Engineer: The target is a SnoaL-like protein from Actinomycetes: MNCLHRLMVSHHDHLADWLSEGKPGSFQAFLDAHDPDFSLVTVPGELLDLAALRSGLSRGGGSRPGLRIRISDMTHLIPGVCQFREQHEVDNRVVDMRIVTAVVRDGRVLGLQETARPVAED

The starting minibinder is: SEEEKERAEKEFKEAIRRIKKLYKAGKLTEKEVPRLRFKEALKLDRVMRLSPRSGIVYNQRIIDKVLKE

Predicted starting complex, target first:
Amino acid sequence: MNCLHRLMVSHHDHLADWLSEGKPGSFQAFLDAHDPDFSLVTVPGELLDLAALRSGLSRGGGSRPGLRIRISDMTHLIPGVCQFREQHEVDNRVVDMRIVTAVVRDGRVLGLQETARPVAED
Amino acid sequence: SEEEKERAEKEFKEAIRRIKKLYKAGKLTEKEVPRLRFKEALKLDRVMRLSPRSGIVYNQRIIDKVLKE
Repeated sequence: MNCLHRLMVSHHDHLADWLSEGKPGSFQAFLDAHDPDFSLVTVPGELLDLAALRSGLSRGGGSRPGLRIRISDMTHLIPGVCQFREQHEVDNRVVDMRIVTAVVRDGRVLGLQETARPVAED
Repeated sequence: SEEEKERAEKEFKEAIRRIKKLYKAGKLTEKEVPRLRFKEALKLDRVMRLSPRSGIVYNQRIIDKVLKE
């Protein structure tokens, strides 16, 4: 629960700091943590590359006040590939949770696949 | 349903327009605007099943279009 866990926590902390408070250094640190060939598979099935993520997030600083993201229950499938729970909180209230698969290459996030909120929690 | 998604997006756009109008009228503080937008974004994200990471991409595209009007 070491390098991958720290990377995923740091990655999501940078995202949350940017979205909640608009910290410019957090946005750059978040972007810098991605492999140039990064892809995100969204729940609706859209494939987003790093450019699309950057474009959408660049004007979103401070757009989600009180947002926190908590990572838990990480499992390692193979070297560089993990699965974890990504819990979303607003003002200390849980508003969503997802299971995410992440692929890491050379210390950077190469891929993320998001799932919908688990049916059992509806 | 596609009807639910269309309705949710329309309501989001209307909410963004309303927030813009109130802010320009001096009835909202700079801090209140993102909180109100986020409240509306959460509603849309739930219907569209989007995370903060992917939802901000979709929401911001819509906000940008509305603010250009």

Analyst: All structures and binding outcomes here are computed predictions, not measurements.

Engineer: How is binding affected by R35Y in the binder?

Analyst: Negatively, the prediction says. R35, in the binder's second helix, rests against target P65 and forms a salt bridge with target D91. Tyrosine cannot supply that charge pairing, which may explain the loss, though the variant has no reliable pose.

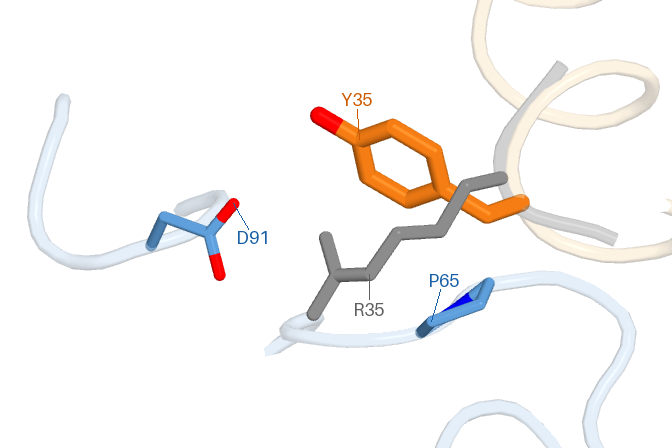
R35Y is overlaid on the earlier pose, with the old side chain gray, the new one orange, and target P65 and D91 blue. Dashes in these pictures mark polar contacts in a single prediction; a bond that most other predictions lack is treated as absent in the text.

Engineer: Does the A41M substitution tend to improve or spoil binding?

Analyst: It tends to improve predicted binding, so M41 joins the running best. In the second helix, alanine only grazes target R64, while methionine brushes both S63 and R64. The longer side chain may fill spare room, but such light contacts explain little.

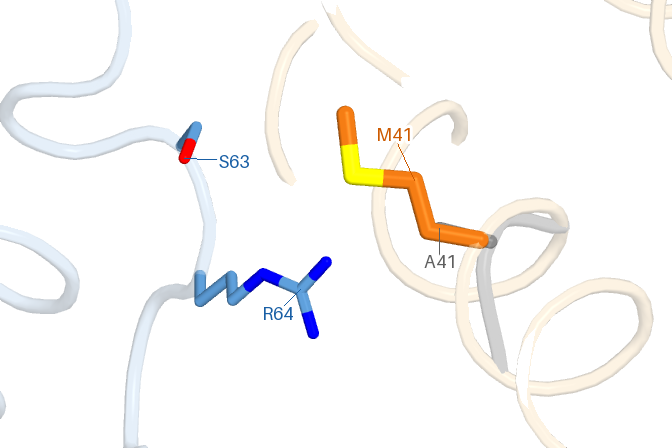
A41M is shown beside target S63 and R64.

Engineer: Suppose someone swaps in R53Y. Would that be an upgrade?

Analyst: No, a large predicted downgrade. R53, in the third helix, forms salt bridges with target E86 and E114, hydrogen-bonds to H12, and lies against L15, L40 and L112. Arginine appears to suit this mixed site, offering a carbon stem to the leucines and a positive tip to the acids. With neutral, rigid tyrosine, no dependable pose emerges.

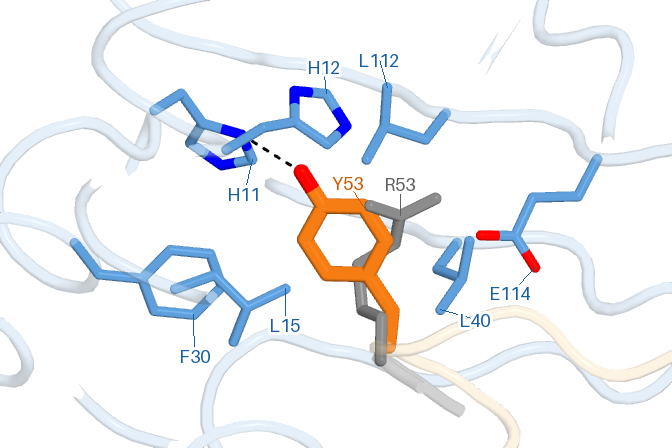
R53Y is shown among target residues including H12, L15, L40, L112 and E114.

Engineer: Would you expect F38N to loosen the binder's hold?

Analyst: Yes, the modelled hold loosens greatly. From the second helix, F38 nestles against target R64, P65 and V90, whereas asparagine meets only S63. Binder R35 also loses target P65 and D91, and new contacts elsewhere do not compensate. The ring probably seats this stretch of helix.

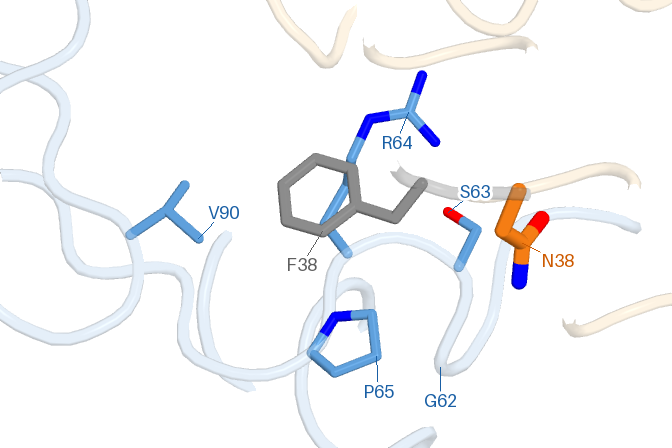
F38N is shown with target G62, S63, R64, P65 and V90.

Engineer: What is the expected outcome of P52A relative to the running best?

Analyst: Binding is likely severely impaired. P52, at the start of the third helix, fits against target L67 and H88, and the alanine variant cannot be placed with confidence. Proline may provide both a snug nonpolar contact and a stiff backbone beside binder R53.

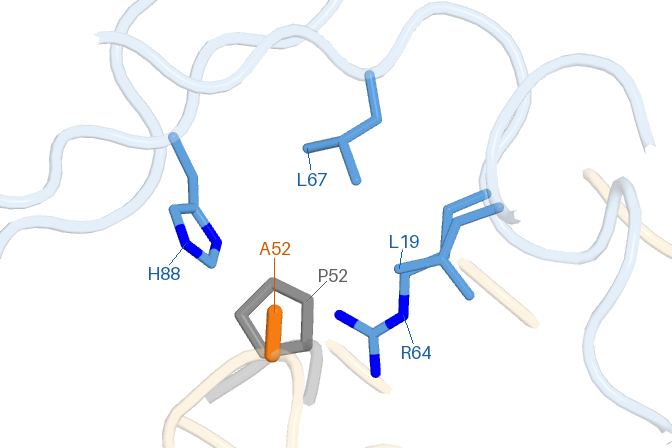
P52A is shown with target L19, R64, L67 and H88.

Engineer: Would R53V raise or lower binding?

Analyst: Lower it sharply, by the prediction, with no trustworthy pose. Valine is nonpolar but short, and cannot replace arginine's bonds to target H12, E86 and E114. Taken with tyrosine, this suggests that neither bulk nor hydrophobicity suffices here.

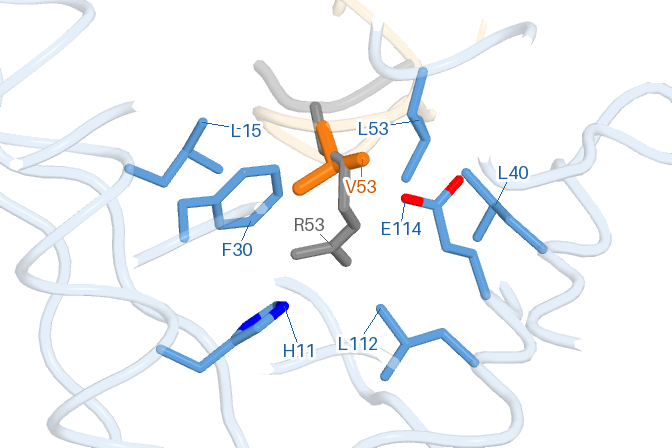
R53V is shown among target residues including L15, L40, L112 and E114.

Engineer: How is binding affected by D64W?

Analyst: Very negatively, in the model. D64, in the third helix, touches target R59 and forms a salt bridge with it. Tryptophan replaces that complementary charge with bulk, a plausible cause, although the variant's placement is uncertain.

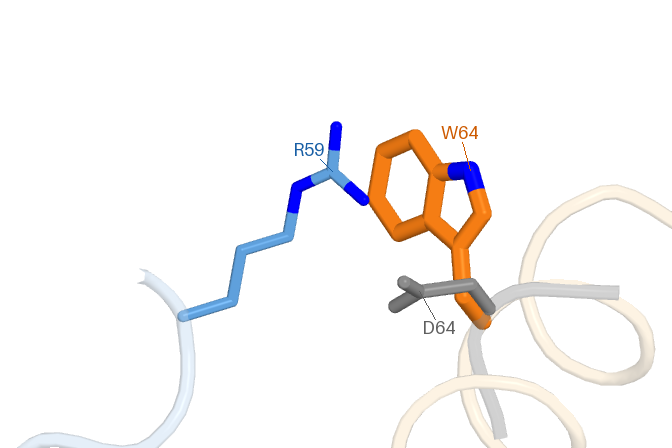
D64W is shown beside target R59.

Engineer: Does I56T tend to improve or spoil binding?

Analyst: It is predicted to improve it, and T56 is carried forward with M41. In the third helix, isoleucine contacts target L19, L57 and G60. Threonine keeps both leucines and adds a hydrogen bond to target R64, while binder V57 gains contact with target L57. A methyl paired with a hydroxyl seems to suit this border between nonpolar and polar surface.

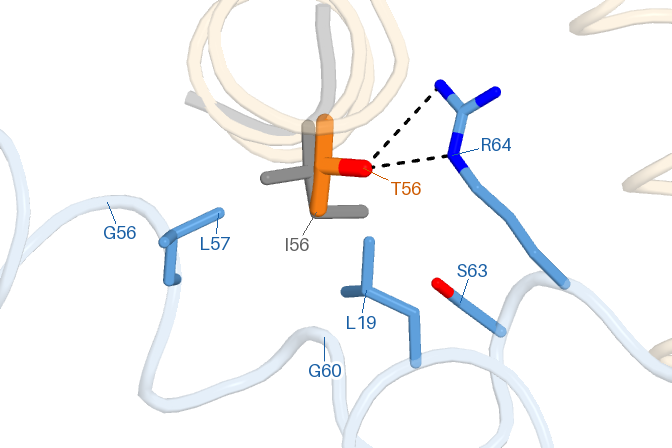
I56T is shown with target residues including L19, L57, G60 and R64.

Engineer: Suppose G55K goes in. Is that an upgrade?

Analyst: No, a steep computed downgrade. G55, in the third helix, only skims target R64, and the lysine variant has no convincing pose. A long positive side chain may be crowded there, or repelled by target R64 and R98.

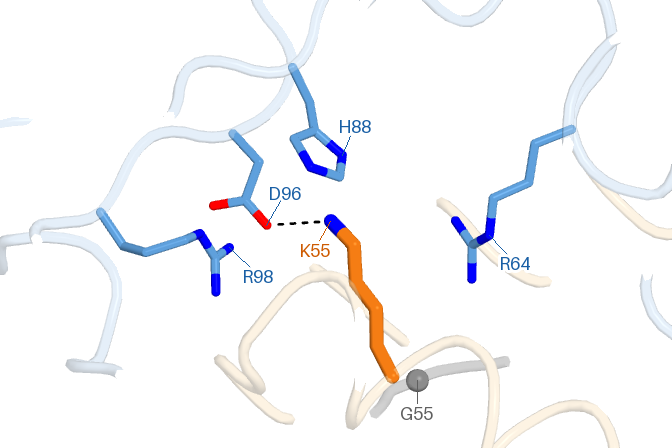
G55K is shown with target R64, H88, D96 and R98.

Engineer: Would you expect R49W to loosen the hold?

Analyst: Yes, it is expected to loosen. Binder loop residue R49 touches target V43 and hydrogen-bonds through its backbone to target R98. Tryptophan keeps both and adds target A116, but binder L50 loses target P44, and binder N59 loses its hydrogen bond to target R64. Accommodating the ring may shift the binder.

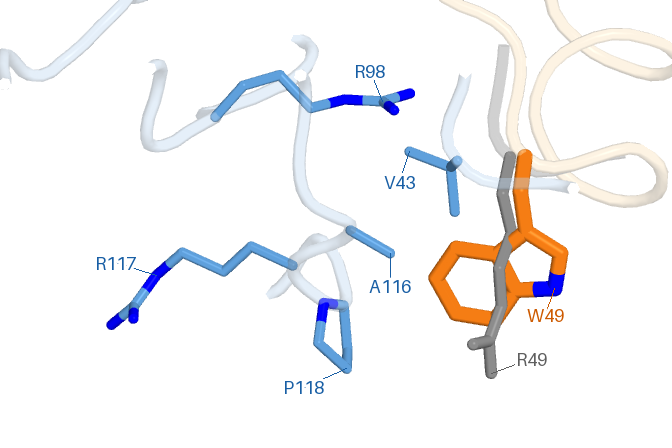
R49W is shown with target residues including V43, R98 and A116.

Engineer: Give the expected outcome of F38D relative to the running best.

Analyst: Binding is likely impaired. Like asparagine, aspartate trades target R64, P65 and V90 for S63, and binder R35 again loses its partners. Binder R49 gains a salt bridge to target D96 but also nears the like charge of R98. Both trials suggest that position 38 needs a large nonpolar surface.

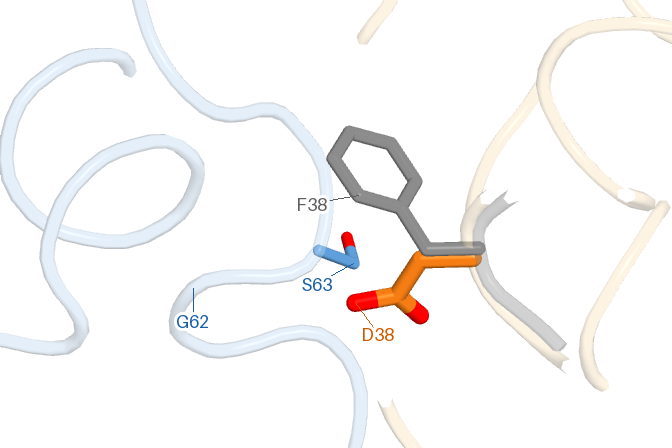
F38D is shown near target G62 and S63, with the old binder overlaid on the new pose.

Engineer: Would L50D be expected to raise or lower binding?

Analyst: Lower it, most likely, and by a lot. This loop position keeps its backbone hydrogen bond to target R98, but aspartate loses leucine's contact with target P44. Binder R49 and N59 also let go of target V43 and R64, respectively. A charge is probably a poor match for proline's nonpolar ring.

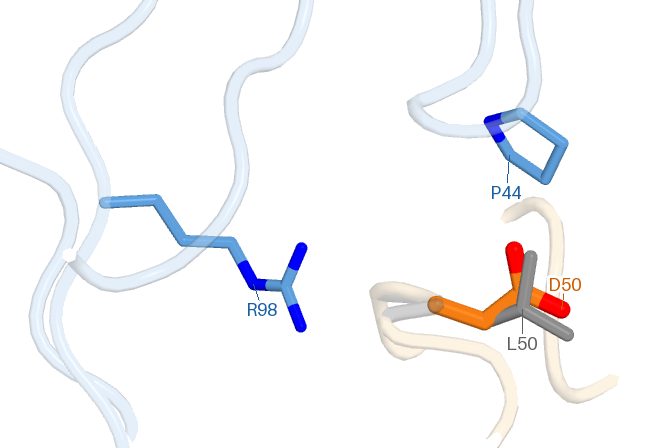
L50D is shown with target P44 and R98.

Engineer: How is binding affected by R46W?

Analyst: The predicted effect is strongly negative. R46, in the second helix, has no consistent target contact, and the tryptophan variant has no reliable pose, so the contacts leave this unexplained.

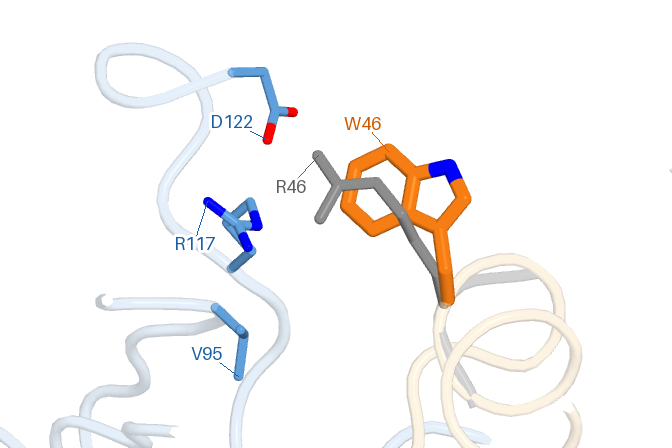
R46W is overlaid on the earlier pose, near target V95, R117 and D122.

Engineer: Does Q60E tend to improve or spoil binding?

Analyst: Neither, by the prediction, so the running best keeps Q60. In the third helix, glutamine leans on target R59. Glutamate touches target R59 and G60 without forming a salt bridge, while binder D64 loses its packing against R59. These small changes may cancel.

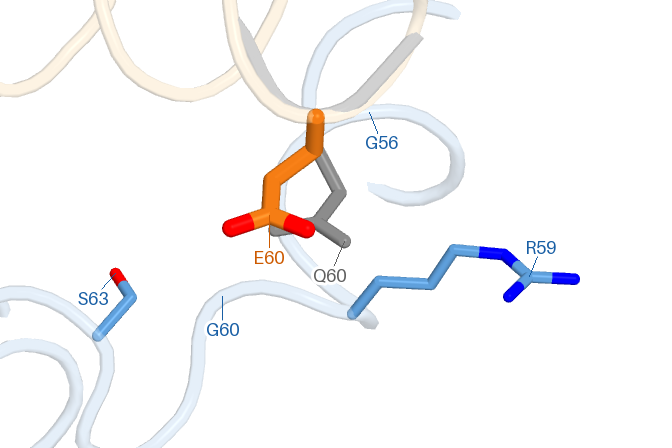
Q60E is shown with target G56, R59, G60 and S63.

Engineer: Suppose someone swaps in S51W. An upgrade?

Analyst: No, a modelled downgrade. Loop residue S51 touches target R98 and hydrogen-bonds to E114. Tryptophan spreads across target E86, R98, I99, V100, E114 and T115, bonding to the T115 backbone. However, the E114 hydrogen bond disappears, as do the links from binder R49 to target V43 and binder N59 to target R64. The broader contact apparently costs more than it returns.

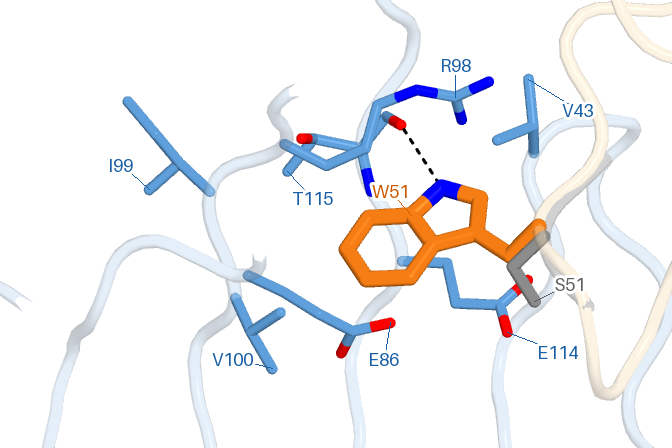
S51W is shown with target residues including E86, R98, E114 and T115.

Engineer: Would you expect R49G to loosen the hold?

Analyst: No, the predicted hold tightens, and G49 joins the running best. Glycine gives up target V43 but keeps the backbone hydrogen bond to target R98. Given tryptophan's result, the backbone seems to be what matters here, and glycine may let the loop settle more easily.

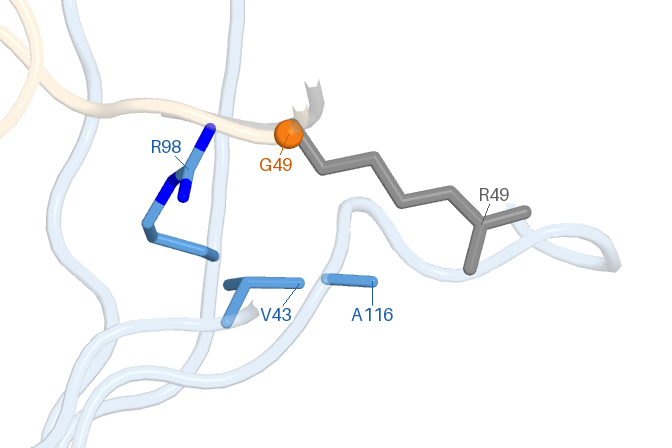
R49G is shown with target V43, R98 and A116.

Engineer: Which design is best overall?

Analyst: A41M/R49G/I56T, which has a confidently modelled interface and is predicted to bind far better than the start. Its sequence is: SEEEKERAEKEFKEAIRRIKKLYKAGKLTEKEVPRLRFKEMLKLDRVMGLSPRSGTVYNQRIIDKVLKE

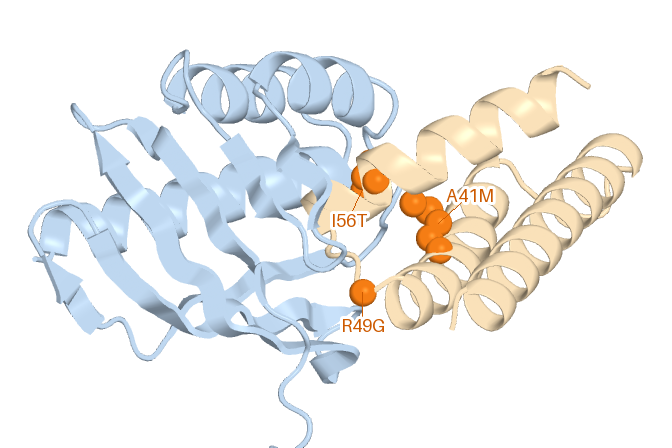
The whole final complex shows the target in pale blue and the binder in pale orange, with side chains changed from the start as orange spheres.

Engineer: What does this target want from a binder?

Analyst: The predictions favor arginine at binder position 53, paired with target E86 and E114, and aspartate at 64, facing target R59. They also favor arginine at 35, opposite target D91. Nonpolar contacts appear to carry much of the rest: binder F38 on target P65 and V90, L50 on target P44, and P52 on target L67 and H88.

Around these, they prefer methionine at binder position 41, glycine at 49 and 55, and small hydroxyl side chains at 51 and 56, bonded to target E114 and R64, respectively. They argue against removing the charge pairs, putting small polar residues at 38 or 50, adding lysine at 55, or placing tryptophan at 46, 49, 51 or 64, even where it touches more of the target.